Scientist: How does a helical binder settle onto a surface that mixes arginines, acidic side chains and exposed tyrosines? That is the problem posed by this site on a leucine-rich repeat domain-containing protein from Planctomycetota.

The target sequence is MAGRKTRELMVTGFVLAAIGLPGCGGPEPDAEAKKVAQWVLKAGGTLTVSGAQRRIQSPADLPSGEFAILTIDLSQRPVRDKDLTNLIGLKNLQRLGLYQTEITDKGLKYLSGLQSLTELELSYTSITDKGLAELVKLKNLQKVYLTGTAVTDEGIKKLKEALPSVTVIRL

The starting minibinder, 83 residues long, is NEEAEKEYQEMMKRLHYLMSQLRNVKREEEELGESEESRKEREELERLIEEQMAKIYAHLVEKGLLEKHKEQFSAAVELYYSQ

Here is the predicted structure of the unmutated complex.
């Protein structure tokens, strides 16, 4: 019957810090976070940020202070390669959704600095094996979705060799 | 025929989109905790996904495309239930 109480102090502090909640030494806010968040929302996307209780779907829901951007979804929005320059400098981004956007291999170079990224949705984009080479730089990447792209088995094999922990979903 | 094949590909694209949206909700729940709003959204997406899978299966049977696409369709179904 023991063991139920052992978690309160240690786990709470670590978990809150790891996921970026305020008041527990969470991640450093992103310097341009409000500008990026406003661009995402204007494009019709959504995001999650530190300090918010729910997914942000409108500018009115943004925290008033500084924050870190944790996830961005721009699925089916008219996002092109150059628009991804807005993401440069984000230190905390863990998931990026680009499902059925107009990005190509050229746009993936702008993602190379997203060192916190664990999940990347690229299904139904114009990505090829050439673009997969840019993903090798994302050392924490755990899942990438590539359904409906022009990647090949050979390209996926090379990606997995470079990032052995990555799971590739191509349905 | 070519039209039936195009319809299948569009139906699969819609299925994959719904599954991607479900993953967004599940990630939100992992990061921020489950809420009544997120639970309702997740359950609605699950309903839509299961409805879409039934529509795709019916289309494949009706148009004689089942054997050709069985592997691809089954993989999507398996991914849905494994997540």
């Amino acid at each position: 019957m023991a063991g139920r109480k052992t978690r309160e102090l240690m786990v709470t502090g670590f978990v809150l810090a790891a996921i970026g909640l305020p008041g527990c030494g969470g991640p450093e806010p992103d310097a341009e976070a409000k500008k990026v968040a406003q661009w995402v929302l204007k494009a019709g996307g959504t995001l999650t940020v530190s300090g918010a209780q729910r997914r942000i779907q409108s500018p009115a829901d943004l925290p008033s202070g500084e924050f870190a951007i944790l996830t961005i979804d721009l699925s089916q929005r008219p996002v092109r390669d150059k628009d991804l320059t807005n993401l440069i400098g984000l230190k905390n981004l863990q998931r990026l959704g680009l499902y059925q956007t107009e990005i190509t291999d050229k746009g993936l170079k702008y993602l190379s600095g997203l060192q916190s990224l664990t999940e990347l949705e690229l299904s139904y984009t114009s990505i090829t094996d050439k673009g997969l080479a840019e993903l090798v730089k994302l050392k924490n990447l755990q899942k990438v979705y590539l359904t409906g792209t022009a990647v090949t088995d050979e390209g996926i094999k090379k990606l997995k060799e470079a990032l052995p922990s990555v799971t590739v979903i191509r349905l | 025929n070519e039209e039936a094949e195009k319809e299948y590909q569009e139906m699969m694209k819609r299925l994959h989109y719904l599954m991607s949206q479900l993953r967004n909700v599940k990630r939100e729940e992992e990061e921020l905790g489950e809420s009544e709003e997120s639970r309702k959204e997740r359950e609605e997406l699950e309903r839509l996904i299961e409805e879409q899978m039934a529509k795709i299966y019916a289309h494949l049977v009706e148009k004689g495309l089942l054997e050709k696409h069985k592997e691809q369709f089954s993989a999507a179904v398996e991914l849905y239930y494994s997540q």

Colleague: None of these binders has been made or assayed, so every structure and outcome is a prediction.

Scientist: Binder E37, in helix 2, only grazes target R54. Would the E37->G mutant be expected to bind less well than the starting sequence?

Colleague: Yes, less well, so the parent sequence stays. G37 makes no lasting contact, and binder E28 stops resting against R54. That indirect loss may matter more than the glutamate itself.

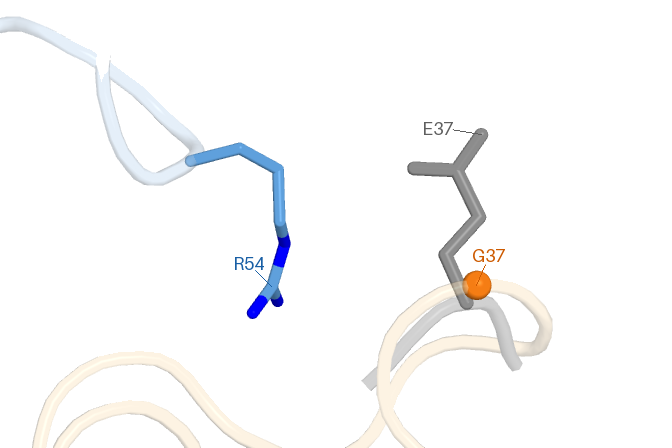
E37->G beside target R54, with the old side chain gray, the new one orange and target residues blue, as in every close-up. These views use one predicted model apiece and draw its polar contacts as dashes; the description keeps to bonds found in a majority of the models.

Scientist: Binder E28, in helix 1, forms salt bridges with target R54 and R55 and hydrogen-bonds to the R55 backbone. Would E28->Q tighten or loosen the predicted grip?

Colleague: Loosen it greatly, and no reliable pose emerges. Glutamine has nearly the same shape but no charge, which suggests this arginine loop needs a carboxylate.

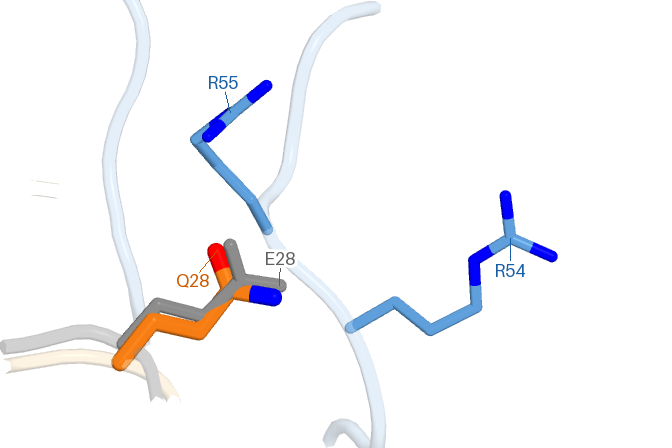
E28->Q with target R54 and R55.

Scientist: Binder R23, in helix 1, lies near target R95, a like charge, but pairs with E121 and hydrogen-bonds to Y145. Is the R23->Q mutant a stronger or weaker binder in the model?

Colleague: Far weaker, with no trustworthy pose. Glutamine is shorter and cannot form the salt bridge, which probably outweighs any relief from repulsion.

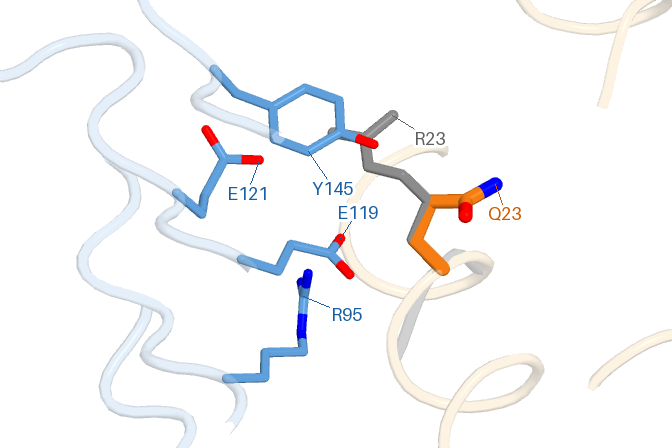
R23->Q overlaid on the parent pose, with target R95, E119, E121 and Y145.

Scientist: Binder R27, in helix 1, leans on target R95, and A76, in helix 3, brushes target L171. Would R27->E with A76->E be predicted to bind less well?

Colleague: Yes, far less well, and the placement becomes uncertain. E27 might repel target E119, or E76 might suit its leucine neighbor poorly, but I cannot separate the two.

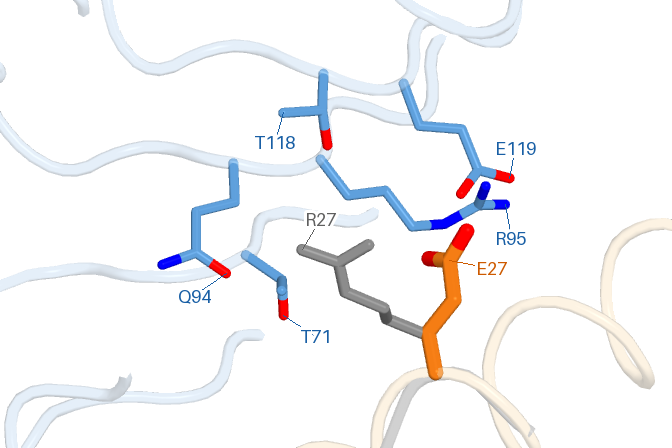
R27->E overlaid on the parent pose, with target T71, Q94, R95, T118 and E119.

Scientist: In helix 1, binder S20 hydrogen-bonds to target E121, and E31 lightly touches target I19, L70 and Q94. Would S20->F with E31->L tighten or loosen the modelled grip?

Colleague: Tighten it, and this mutant becomes the parent sequence. F20 spreads over target D73, S75, Y99 and E121, L31 skims the patch around L70, and binder E37 gains a salt bridge to R54. Burying more surface probably helps, though neither mutation can take the credit alone.

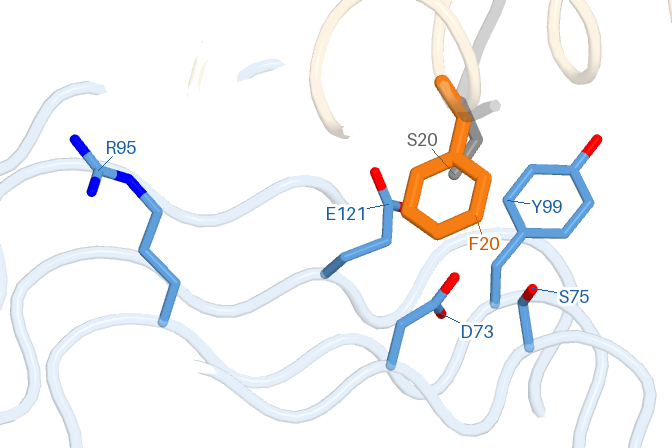
S20->F with target D73, S75, R95, Y99 and E121.

Scientist: Binder L31 has only glancing contacts with target T48, L70, T71, Q94 and R95. Is L31->V predicted to be stronger or weaker?

Colleague: Much weaker. V31 loses steady contact, while binder L32 slips off target T48 and E37 off R54. Valine is shorter and less comfortable in a helix, so leucine may be holding this whole end in position.

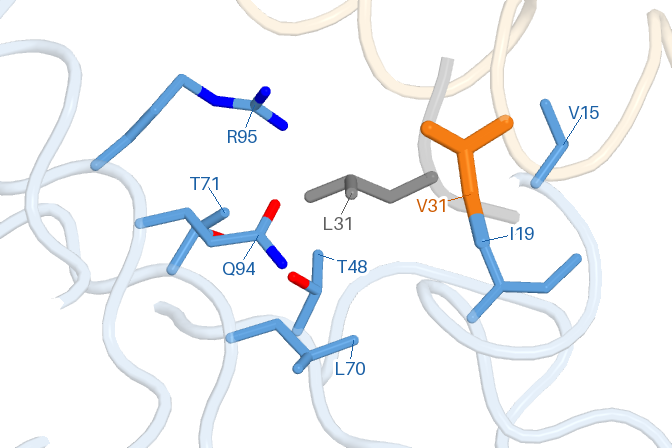
L31->V with target V15, I19, T48, L70, T71, Q94 and R95.

Scientist: Binder E28 still pairs with target R54 and R55. Would E28->V be expected to bind less well than the parent sequence?

Colleague: Yes, less well. V28 just brushes target T48 and R55, the salt bridges and backbone hydrogen bond disappear, and binder L32 and E37 lose contacts too. As with glutamine, the missing charge is the likely cause.

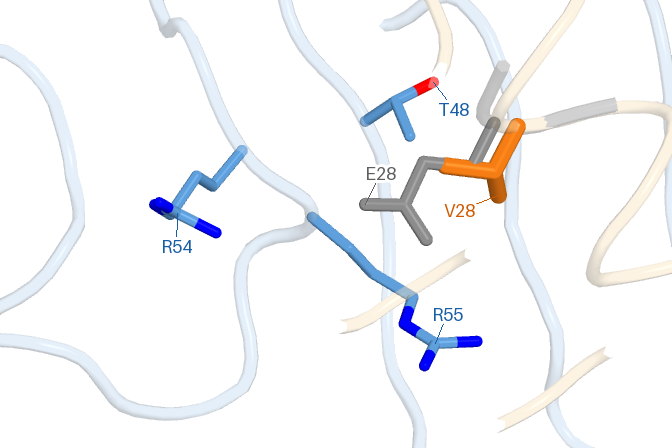
E28->V with target T48, R54 and R55.

Scientist: Binder L32, in helix 1, rests on target T48 and R54, while E41, in helix 2, forms salt bridges with R54 and R55. Would L32->M with E41->R tighten or loosen the computed grip?

Colleague: Loosen it sharply. M32 keeps its neighbors and adds target Q53, and binder S35 gains a hydrogen bond to R54. But R41 puts positive charge beside R55, and binder E28 loses its backbone hydrogen bond. I suspect the charge reversal, though this pair alone cannot prove it.

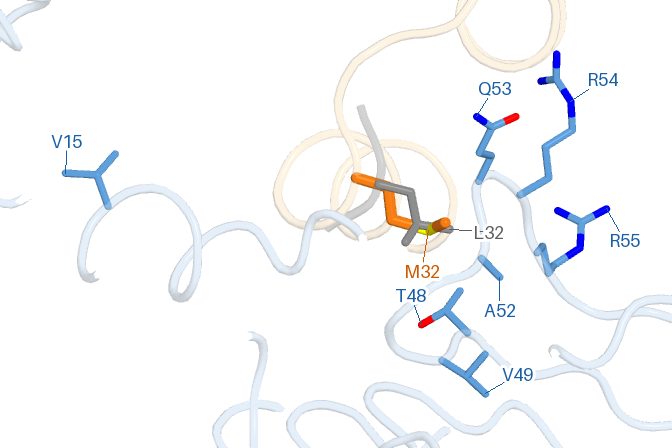
L32->M with target V15, T48, V49, A52, Q53, R54 and R55.

Scientist: In the current parent, binder R27 lies against target R95 and forms a salt bridge with E119. Is the R27->A mutant modelled as stronger or weaker?

Colleague: Far stronger, and it is the new parent sequence. A27 still touches R95, and binder R23 takes over the pairing with E119. Alanine probably removes repulsion and crowding at little cost, since a neighbor supplies the salt bridge.

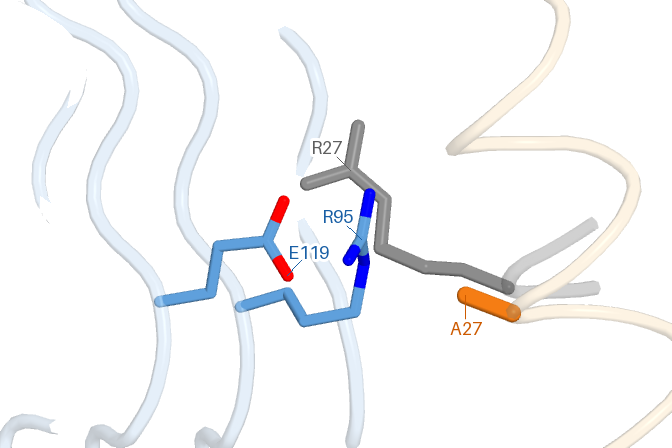
R27->A with target R95 and E119.

Scientist: Binder E37 now sits against target R54. On this parent, would E37->G be predicted to bind less well?

Colleague: No, about as well, and it is not carried forward. G37 hardly reaches R54, but this time binder E28 gains contact there. The same mutation evidently depends on its surroundings.

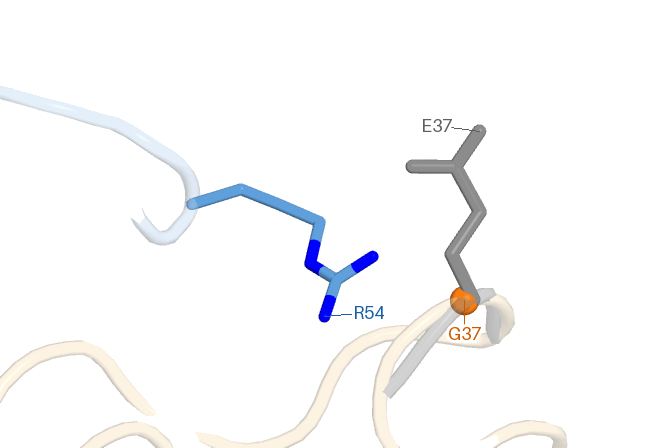
E37->G by target R54, with the parent overlaid on the mutant's pose.

Scientist: Binder K13, in helix 1, lies on target Y124 and makes a backbone hydrogen bond to Y99. Would K13->F tighten or loosen the predicted grip?

Colleague: Loosen it. F13 contacts target Y99, Q100 and Y124, but that hydrogen bond goes, as does the one from binder Q21 to target D73. The rigid ring may nudge the helix out of line.

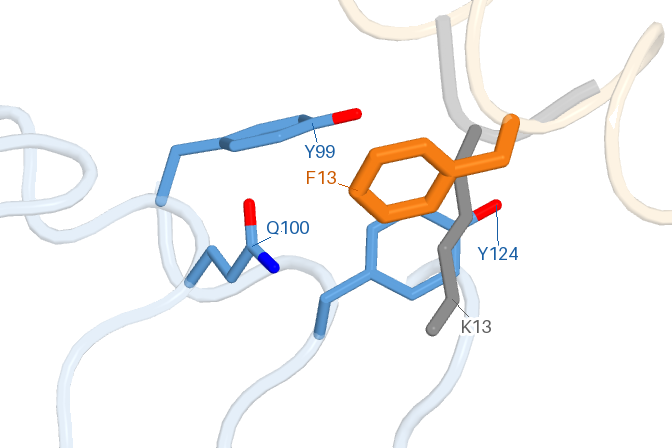
K13->F with target Y99, Q100 and Y124.

Scientist: Binder Q21, in helix 1, hydrogen-bonds to target D73. Is Q21->Y expected to be stronger or weaker?

Colleague: Weaker. Y21 gives up that bond for a faint touch on target R55, and binder R23 loses its salt bridge to E119. Tyrosine seems too bulky to take the amide's place.

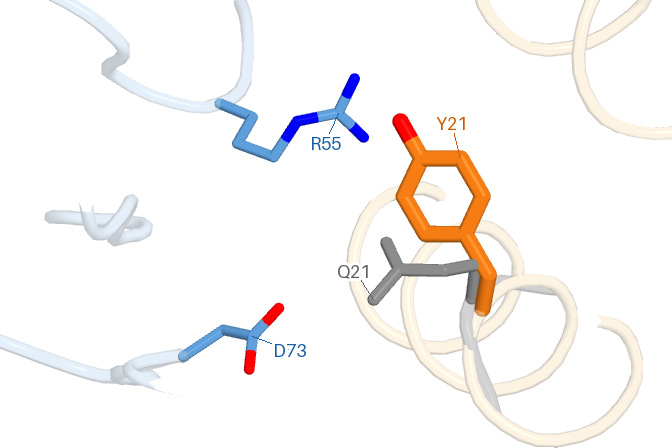
Q21->Y with target R55 and D73.

Scientist: Binder H16, in helix 1, hydrogen-bonds to target Y124 and touches T147 and L171. Would H16->V be predicted to bind less well?

Colleague: No, better, so it becomes the parent sequence. V16 nestles against target Y99 and Y124, and in helix 3 binder Q72 reaches target L171 while L79 reaches I169. A smaller nonpolar side chain may let that helix settle closer.

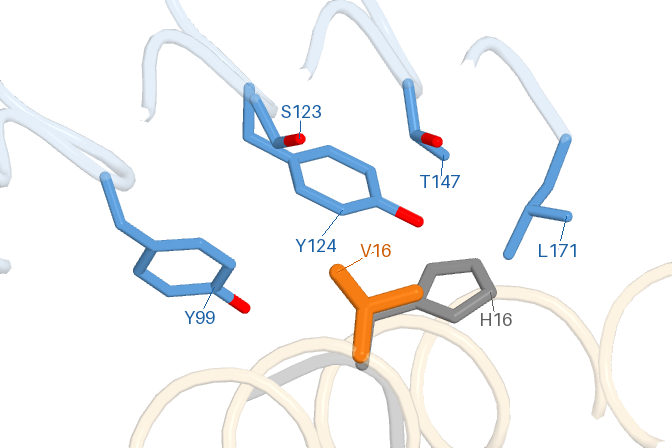
H16->V with target Y99, S123, Y124, T147 and L171.

Scientist: Binder S35, in a loop, grazes target R54, and L79 covers target I169 and L171. Would S35->I with L79->K tighten or loosen the modelled grip?

Colleague: Loosen it. I35 lies against R54, but K79 leaves L171 and approaches target K143, a like charge. Binder R23 also loses its bonds to target E121 and Y145. Lysine on a hydrophobic patch is a plausible cause, though the two effects are entangled.

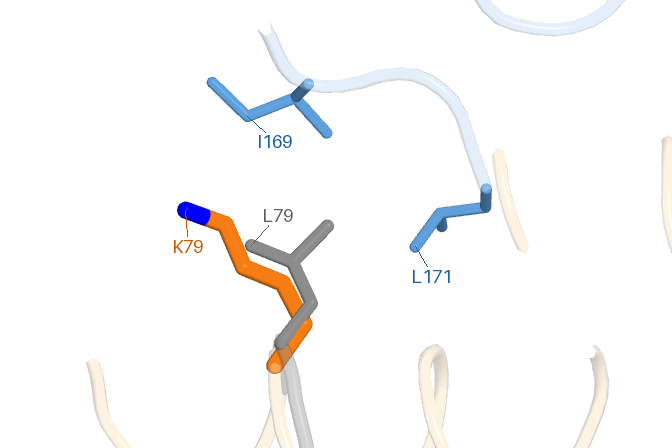
L79->K with target I169 and L171.

Scientist: Binder A27 touches target R95, and A76 brushes target L171. Is A27->Q with A76->Y a stronger or weaker binder by prediction?

Colleague: Far weaker. Yet Q27 keeps its R95 contact, and Y76 hydrogen-bonds to target T147 and rests on L171. The contacts do not explain the drop, and either larger side chain could be responsible.

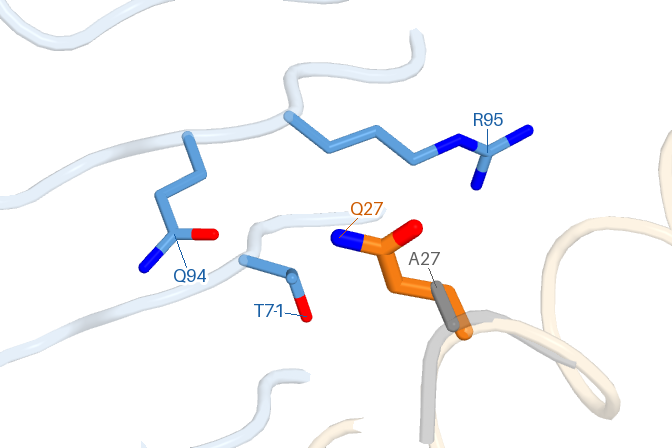
A27->Q with target T71, Q94 and R95.

Scientist: Binder L32 still rests on target T48 and R54. Would L32->M alone be expected to bind less well?

Colleague: No, about as well, and the parent sequence stays. M32 adds target A52 and Q53 without evident benefit. That points to E41->R as the trouble in the earlier pair, although the parent has changed since.

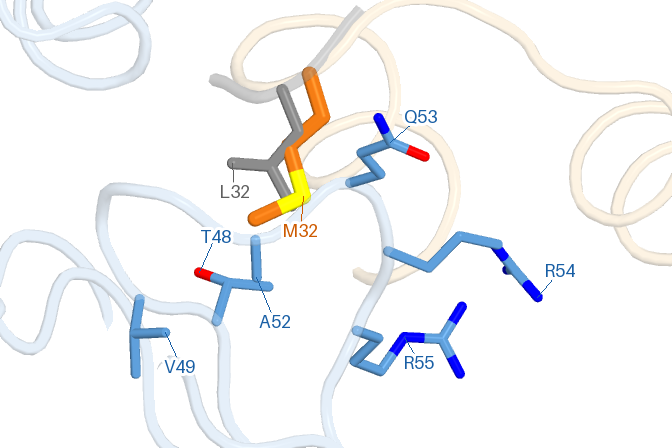
L32->M with target T48, V49, A52, Q53, R54 and R55.

Scientist: Binder S38, in helix 2, only skims target R54. Would S38->K tighten or loosen the predicted grip?

Colleague: Neither, likely, so it is not kept. K38 hydrogen-bonds to the backbone of target Q53 and lies along R54, and binder E37 gains a salt bridge to R54. Extra positive charge beside an arginine may offset those gains.

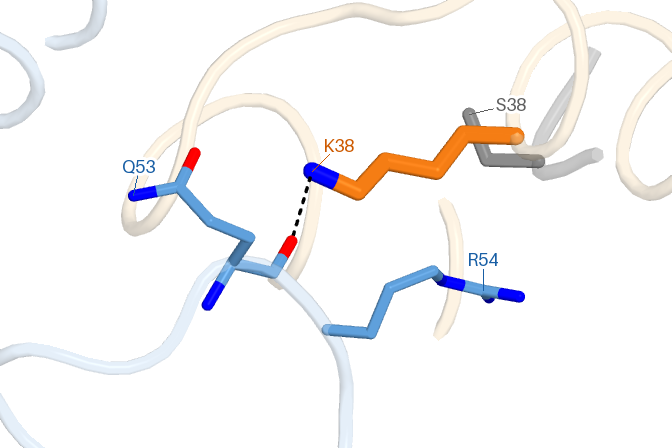
S38->K with target Q53 and R54.

Scientist: Which sequence comes out best overall?

Colleague: The one carrying H16->V, S20->F, R27->A and E31->L. It is predicted to bind far better than the start, with a confidently modelled interface.

Its sequence is NEEAEKEYQEMMKRLVYLMFQLRNVKAEEELLGESEESRKEREELERLIEEQMAKIYAHLVEKGLLEKHKEQFSAAVELYYSQ

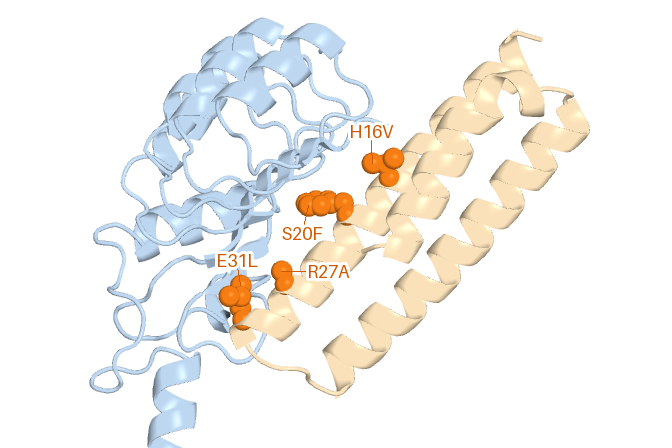
The final complex, with the target pale blue, the binder pale orange and side chains that differ from the start as orange spheres.

Scientist: So what does this target want from a binder?

Colleague: The predictions favor an interface carried mainly by helix 1, with each charge facing a partner. Binder E28, supported by E41, supplies negative charge to target R54 and R55, and R23 reaches target E121 and Y145. Amides at binder positions 21 and 24 hydrogen-bond to target D73, while K13 and Y17 lie along the target's tyrosines.

They also favor a compact nonpolar residue at binder position 16, a small one at 27, and phenylalanine at 20 together with leucine at 31. Position 32 takes leucine or methionine, and L79 covers the target's hydrophobic I169 and L171.

The changes to avoid are removing the charge at 23 or 28, shortening 31, placing aromatic rings at 13 or 21, and probably putting positive charge at 41 or 79. Extra contacts alone do not ensure better predicted binding, especially when they displace existing hydrogen bonds and salt bridges.